An arginine near the end of a helix is the most distinctive residue of this site, offering a positive charge, a long aliphatic stem and a backbone available for hydrogen bonding. It belongs to the target, an anti-anti-sigma factor from Klenkia (possibly one domain of it), and the binder is a nanobody. Every structure and every verdict on binding here comes from computation, not experiment.

Target sequence: MSAALSSAPLRIVVADPVDGVVRVTVTGEVDTVSAGQLRAALTGVAADPAVRGLVVDLTGVPFVAVAGLHPLLEASAAAEAGRRTMRVLAGPAGGVQGLLERAGVLV

Starting nanobody: EVQLVESGGGQVETGGSLRLSCQASGSNFRNYAIAWFRQRPGKEREFVATILGRDGETTYGSSVKGRFTISRDNAKSTVYLQMNSLKPEDTAVYYCYAKRNARSSWGQGTQVTVSS

Predicted complex (target, then binder):
């Protein structure tokens, strides 16, 4: 029986680009264990030279641990360096908006 | 907007310590998230540590956790990075980065060199 840890808490969908903008939709919790999944997805999108912008949709994420900020800050700094746009969307649940605001990654 | 000036870089032996400073000027310092990034020779910039605005929560990259400590002194508009137990792979240009929503600033960087 598969461990629920690997399949249940976090899901990431990377949509095909629309006019060079990729939406990365995340559901479930971003915690110390799952932050690596988010990092891998954002790094993968950033590796595509055709990508001009990124929307990280966290509206389905009820909780983000402080360690979950690493991939978001890394992606934000990389987008700035590459002159790509990046937006992060958050829902009201679990204090996620407040955390992202204090981290300076909300628009 | 905030302007950032790093200082405290230099050369140190393996196992040594350094303390970097990031002096900010401008308004709203305490509301900015401040991060340190580094660029090792031949590598991309990588995340080192951040301290959030307002609450001062901190988080660290895995390669430095337990050895580096980020802190801020809002009265002096300064963020510090205490680097202990330095290794040759910590050799890099260290950059301070301030972020508040759409506003961001980079410092010019300070060189840290850790000799064998």
């Amino acid at each position: 029986m598969s461990a629920a840890l690997s399949s249940a808490p976090l899901r990431i969908v990377v949509a095909d680009p629309v006019d060079g903008v990729v939406r990365v939709t995340v559901t479930g919790e971003v915690d110390t264990v799952s932050a690596g999944q988010l990092r891998a997805a954002l790094t993968g999108v950033a590796a595509d030279p055709a990508v001009r912008g990124l929307v990280v949709d966290l509206t389905g994420v009820p909780f983000v641990a402080v360690a979950g900020l690493h991939p978001l800050l890394e992606a934000s700094a990389a987008a700035e360096a590459g002159r790509r746009t990046m937006r992060v969307l958050a829902g009201p649940a679990g204090g996620v908006q407040g955390l992202l605001e204090r981290a300076g990654v909300l628009v | 907007e905030v302007q950032l000036v790093e200082s405290g870089g230099g050369q140190v032996e393996t196992g040594g310590s350094l303390r970097l400073s990031c002096q900010a000027s401008g308004s709203n310092f305490r509301n900015y998230a401040i991060a340190w990034f580094r660029q090792r020779p031949g590598k991309e910039r990588e995340f080192v540590a951040t301290i959030l605005g307002r609450d001062g929560e901190t988080t660290y990259g895995s390669s430095v956790k337990g050895r580096f400590t980020i802190s801020r002194d809002n009265a002096k508009s300064t963020v510090y990075l205490q680097m202990n137990s330095l290794k040759p792979e910590d050799t890099a240009v260290y950059y301070c980065y301030a972020k508040r929503n759409a506003r961001s600033s980079w410092g010019q960087g300070t060189q840290v060199t850790v000799s064998s």

Numbering runs sequentially along each chain, not by an antibody scheme. The arginine is target R102, and the nanobody's CDR2 gathers around it. Binder framework residues F37, F47 and W106 lie against the target helix carrying H70, E74 and A77, while CDR3 reaches target E80 and the loop beginning at G104. Every substitution is in the binder, and each trial is compared with the running best, initially the starting design.

What does K99Y do in CDR3, where the lysine rests on target G104 and hydrogen-bonds to its backbone? It is predicted to impair binding severely. The model finds no reliable placement for the variant, so there are no new contacts to read. A broad, rigid ring may be hard to fit where a flexible chain lay.

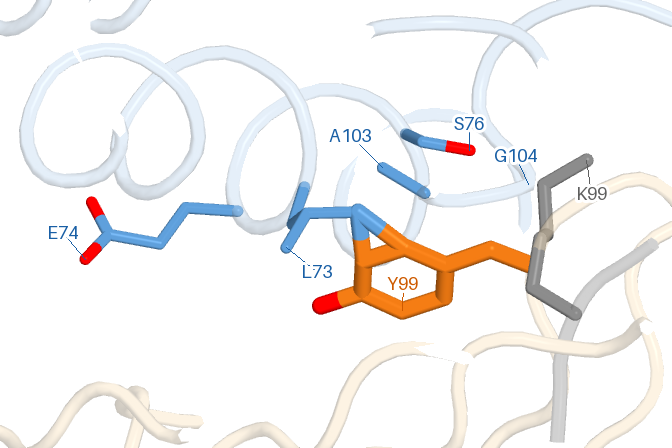
K99Y is shown with target L73, E74, S76, A103 and G104, with the old side chain gray, the new one orange and the target's residues blue, as in all the close-ups. In every panel, a dashed line is a polar contact in that particular model; the text goes by what most predictions agree on, which may be fewer bonds.

How does S104V fare, replacing a CDR3 serine that hydrogen-bonds to target E80? The variant is less likely to bind, by the model. Valine touches E80 but has no hydroxyl to offer its carboxylate. Binder K99 also shifts, giving up its hydrogen bond to target G104 for one to S76 and touching V105. Placing a nonpolar group against a charge is the likely cost.

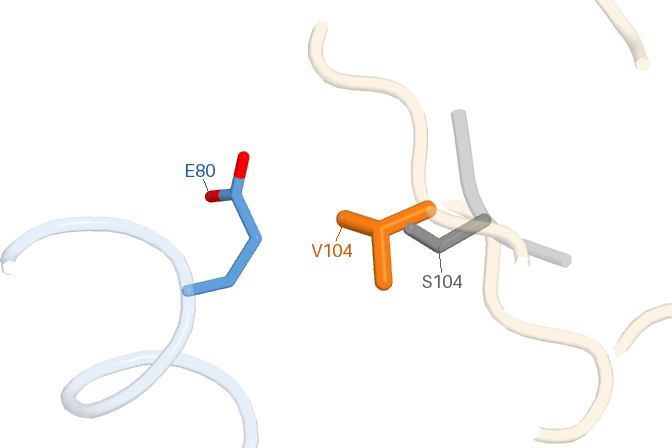
S104V is shown beside target E80.

What about T59W/S104K, when the CDR2 threonine sits against target V66 and H70 and hydrogen-bonds to H70, and the serine bonds to E80? The pair is predicted to be very damaging. No dependable complex emerges. Lysine might in principle pair with E80, but both new side chains are much larger than the old ones, and either could be responsible.

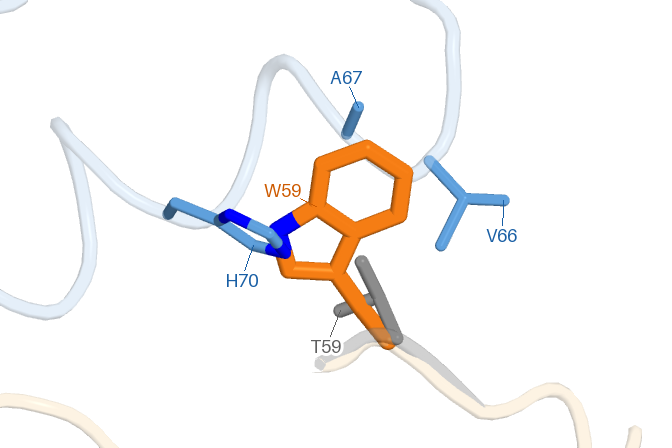
T59W is shown with target V66, A67 and H70, the variant overlaid on the earlier design's pose.

What follows from L52F, at a CDR2 leucine nestled among target L69, R102 and A103? Predicted binding falls sharply, and the model cannot settle on a pose. Phenylalanine keeps the hydrophobic character, which suggests that the trouble is its size or flat shape.

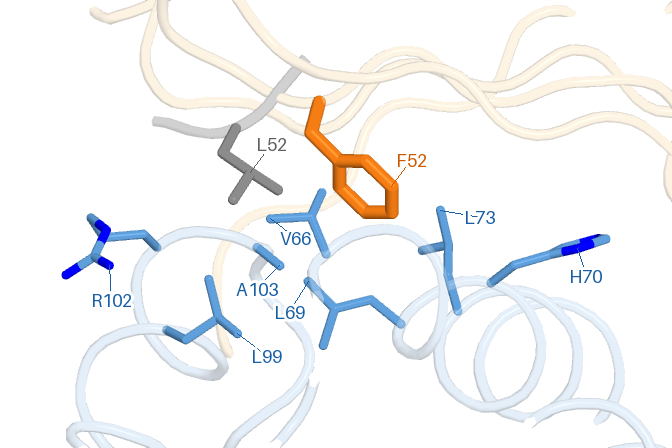
L52F is shown among target V66, L69, H70, L73, L99, R102 and A103.

How does the model judge K99S, which shortens the lysine lying on target G104 and bonding to its backbone? This substitution is predicted to improve binding, and it becomes the running best. Serine keeps both interactions. The backbone hydrogen bond to target G104 passes from binder N101 to binder A102, which also gains contact with target V107. Removing the long, charged chain may let CDR3 settle differently against the target loop.

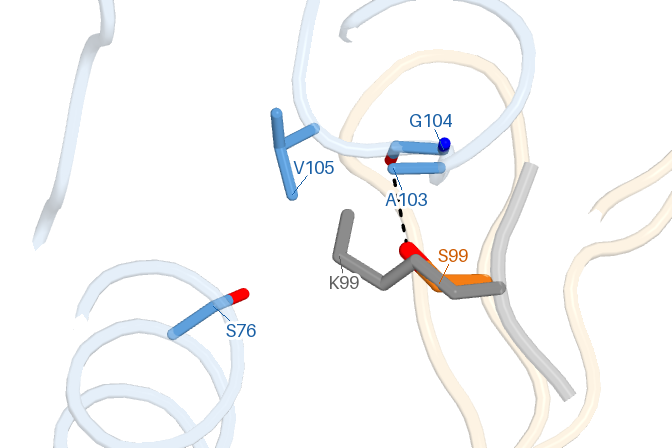
K99S is shown with target S76, A103, G104 and V105.

With serine carried forward, what does L52Y make of the leucine's place among target L69, R102 and A103? The model rates it far less likely to bind and gives it no trustworthy pose. Like phenylalanine, tyrosine probably overfills the space, and it adds a hydroxyl to largely nonpolar surroundings.

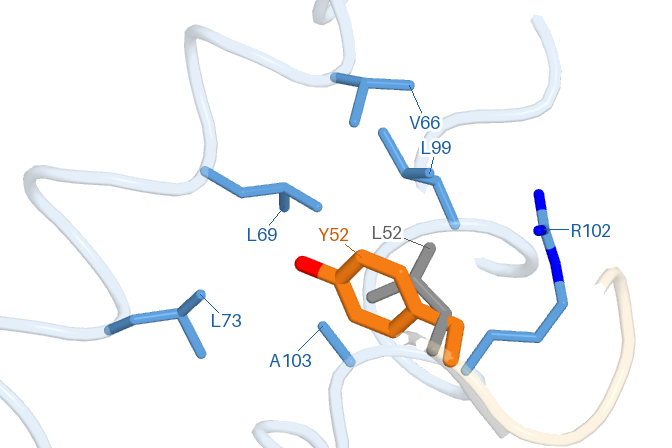
L52Y is overlaid on the earlier design's pose, with target V66, L69, L73, L99, R102 and A103.

What happens with L52R/Y97V, changing that same leucine and a CDR3 tyrosine that now touches target A77 and hydrogen-bonds to S76? A large loss of binding is predicted, with no convincing arrangement of the two chains. Arginine would bring a positive charge next to target R102, and valine lacks the tyrosine's reach and hydroxyl. The trial cannot separate these possible costs.

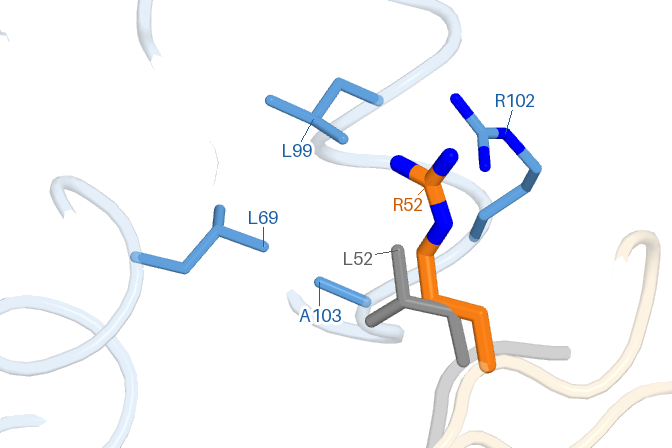
L52R is overlaid on the earlier design's pose, with target L69, L99, R102 and A103.

How does T59L/S99Q compare, given that the threonine contacts target V66 and bonds to H70, while the serine rests on G104 and bonds to its backbone? Together they are predicted to impair binding greatly. The complex is too uncertain to interpret. Leucine cannot make the hydrogen bond to H70, a plausible cause, but the glutamine may contribute as well.

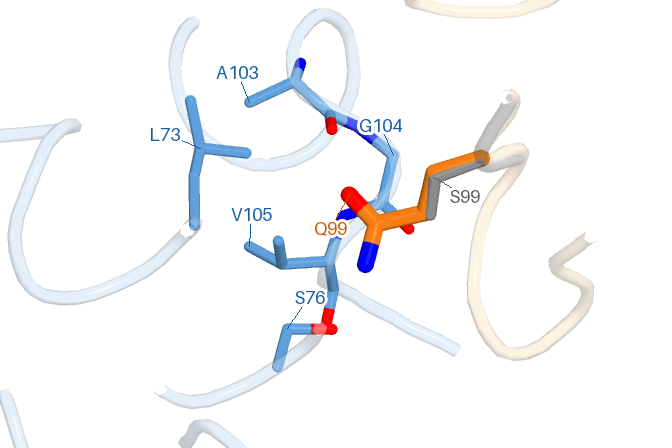
S99Q is overlaid on the earlier design's pose, with target L73, S76, A103, G104 and V105.

What comes of G53A, at a CDR2 glycine whose backbone hydrogen-bonds to the backbone of target R102? It is predicted to be advantageous and joins K99S in the running best. The hydrogen bond survives, and the alanine now also lies against R102. The methyl group probably fills a little empty space, and it may steady the loop, since alanine allows fewer conformations than glycine.

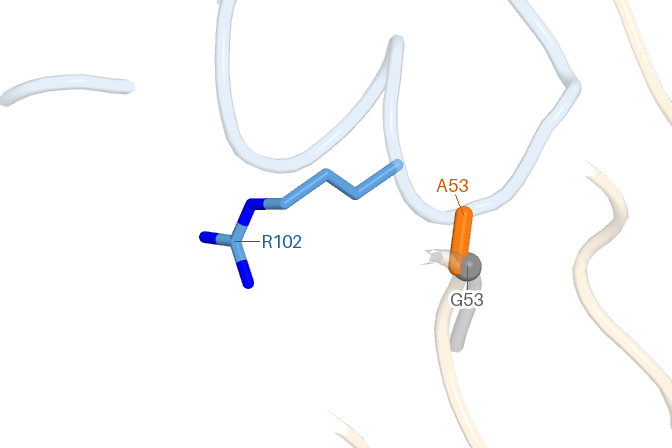
G53A is shown beside target R102.

Where does T59Q lead, exchanging the threonine that touches target V66 and both touches and bonds to H70? By the model, binding becomes much less likely. Glutamine contacts V66 and A67 but loses H70 altogether. Elsewhere, the hydrogen bond from binder S99, which in the running best goes to the backbone of target A103, moves to G104. Polarity alone seems insufficient at position 59, where the short threonine apparently holds its hydroxyl at a suitable distance from the histidine.

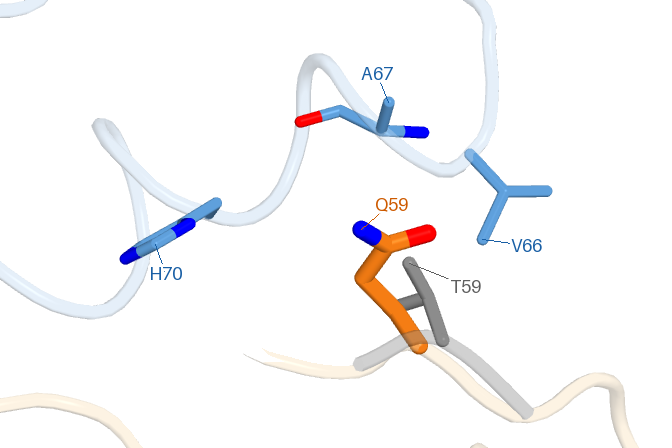
T59Q is shown with target V66, A67 and H70.

What is the effect of A102P, where the CDR3 alanine makes backbone hydrogen bonds with target G104 and L106 and touches V107? The change is predicted to be damaging. Proline keeps no stable contact with the target. Binder N101 takes over the contacts with G104 and V107, binder S99 bonds to G104, and binder F47 loses touch with target L73. Proline has no backbone NH to donate and restricts the chain's shape, which probably disrupts the pairing of the two loops.

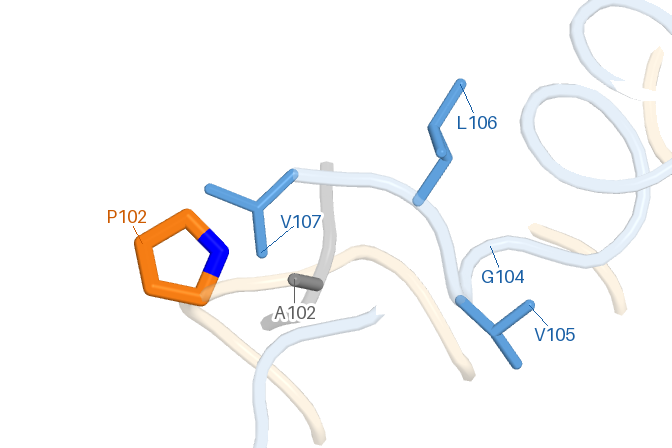
A102P is shown with target G104, V105, L106 and V107.

How about A33S/A102G, altering a CDR1 alanine that rests on target A103 along with the alanine paired to the target loop? The model expects weaker binding. Serine keeps the contact with A103 and adds a hydrogen bond to its backbone. Glycine retains the bond to G104 but loses both L106 and V107. The missing methyl group and a looser CDR3 could outweigh the new bond, although neither substitution is tested alone.

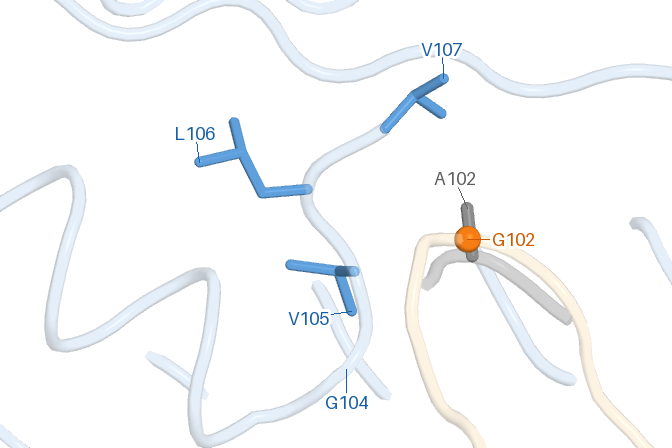
A102G is shown with target G104, V105, L106 and V107.

What does D55Y/S99L bring, when the CDR2 aspartate lies against target R102 in a salt bridge, and the serine touches G104 and bonds to the backbone of A103? The combination is predicted to improve binding, so both substitutions enter the running best. Tyrosine lies against R102 without the salt bridge, and leucine trades the hydrogen bond for contact with both G104 and V105. Binder R54 gains contact with target R102, binder T59 reaches A67, and binder Y97 bonds to the backbone of A77. Aromatic rings suit arginine, and leucine suits a neighboring valine, so added packing may repay the lost polar interactions. Neither substitution can take the credit alone.

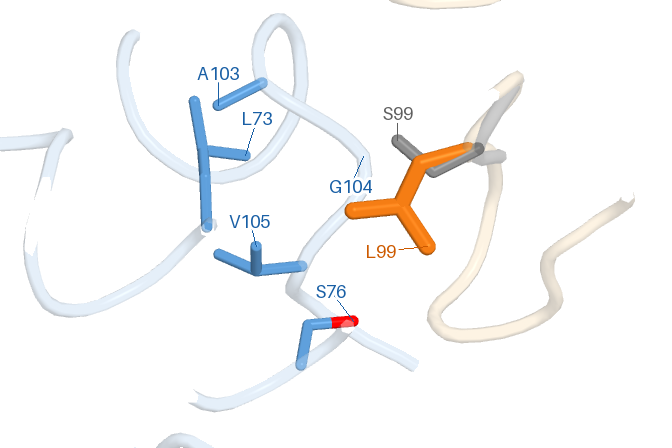
S99L is shown with target L73, S76, A103, G104 and V105.

What results from E57D/R100Y, where the CDR2 glutamate touches target V66 and forms a salt bridge with R102, and the CDR3 arginine only grazes G104? Predicted binding drops steeply. Aspartate scarcely reaches V66 or R102, and the tyrosine remains as peripheral as the arginine was. Shortening the acid by one carbon probably breaks a salt bridge that matters, especially with binder D55 already gone, though R100Y may share the blame.

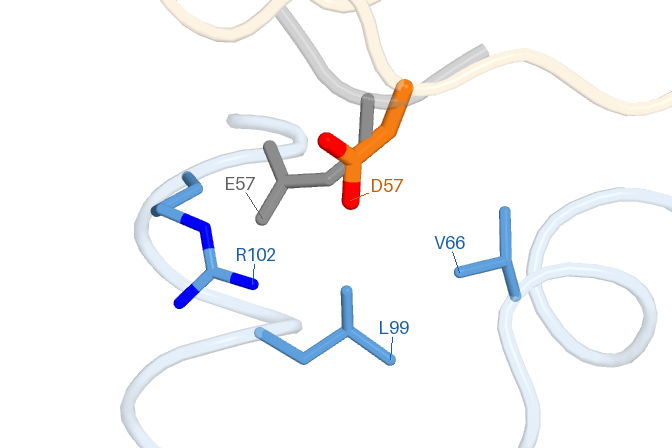
E57D is shown with target V66, L99 and R102.

And A53E/R100Y, pairing that same CDR3 substitution with a change to the alanine that touches target R102 and bonds to its backbone? This variant is less likely to bind, according to the model. Glutamate keeps the alanine's contacts but forms no salt bridge, and the tyrosine again just brushes G104. Binder R54 loses its salt bridge with target E101, while the hydrogen bonds from binder Y97 to target A77 and from binder A102 to target L106 disappear. The new acid might compete for R54 or repel E101, but its effect cannot be separated from that of R100Y.

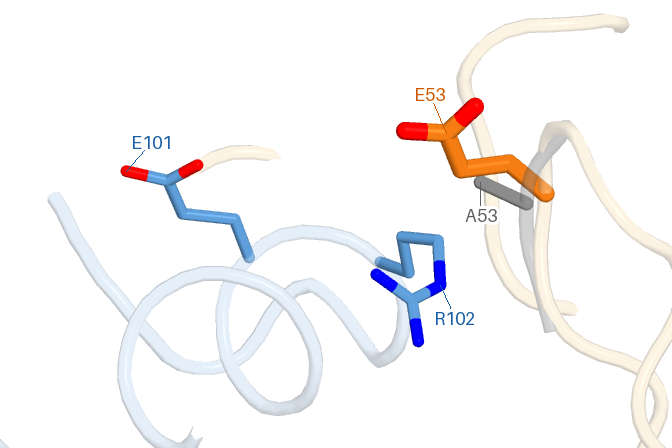
A53E is shown with target E101 and R102.

How does L52F fare in the present running best, where the leucine still sits among target L69, R102 and A103? It is predicted to be severely damaging here too. Once more the model offers no credible pose, suggesting that the neighboring substitutions have not made room for a ring.

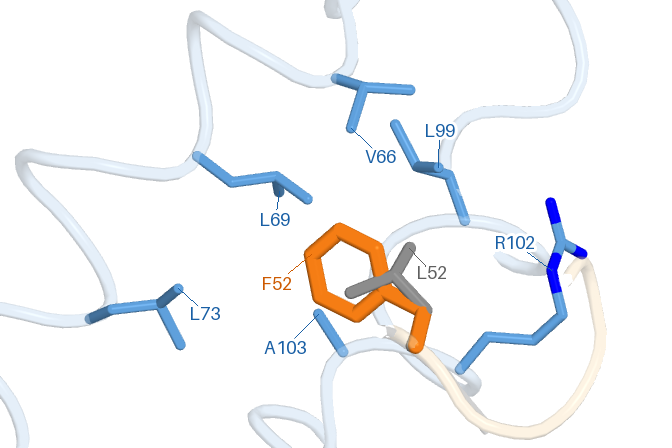
L52F is overlaid on the earlier design's pose, with target V66, L69, L73, L99, R102 and A103.

The best design overall is G53A/D55Y/K99L relative to the start. It is predicted to bind far better than the starting nanobody, and the model is confident of its interface.

Final nanobody: EVQLVESGGGQVETGGSLRLSCQASGSNFRNYAIAWFRQRPGKEREFVATILARYGETTYGSSVKGRFTISRDNAKSTVYLQMNSLKPEDTAVYYCYALRNARSSWGQGTQVTVSS

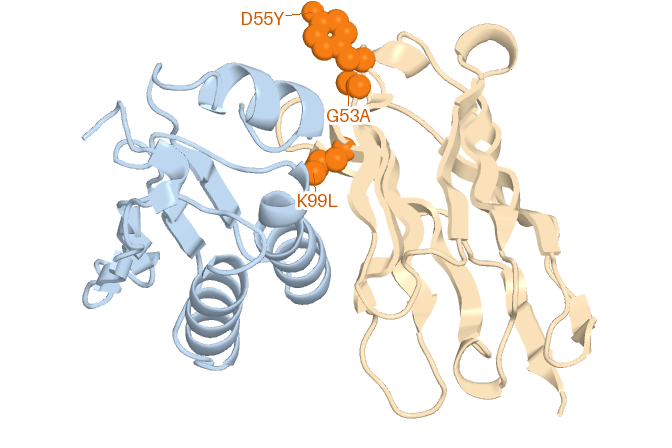
The whole final complex is shown with the target pale blue, the binder pale orange and the side chains that differ from the start as orange spheres.

The predictions favor a binder that surrounds target R102 with CDR2: leucine at position 52, alanine at 53 and a glutamate at 57 long enough to form a salt bridge. Tyrosine at binder position 55 fits too, though it is tested only together with leucine at 99. Along the helix, the model favors binder T59 for target H70 and binder S104 for target E80, both small hydroxyl-bearing residues. Binder F37, F47 and W106 supply aromatic packing there, untested by substitution, and Y97 bonds to target S76 and A77. Against the target loop from G104 to V107, the predictions favor serine or leucine at binder position 99 and alanine at 102, with its backbone free to pair. They argue against aromatic rings at binder positions 52 and 99, longer side chains at 59, valine at 104 and proline at 102.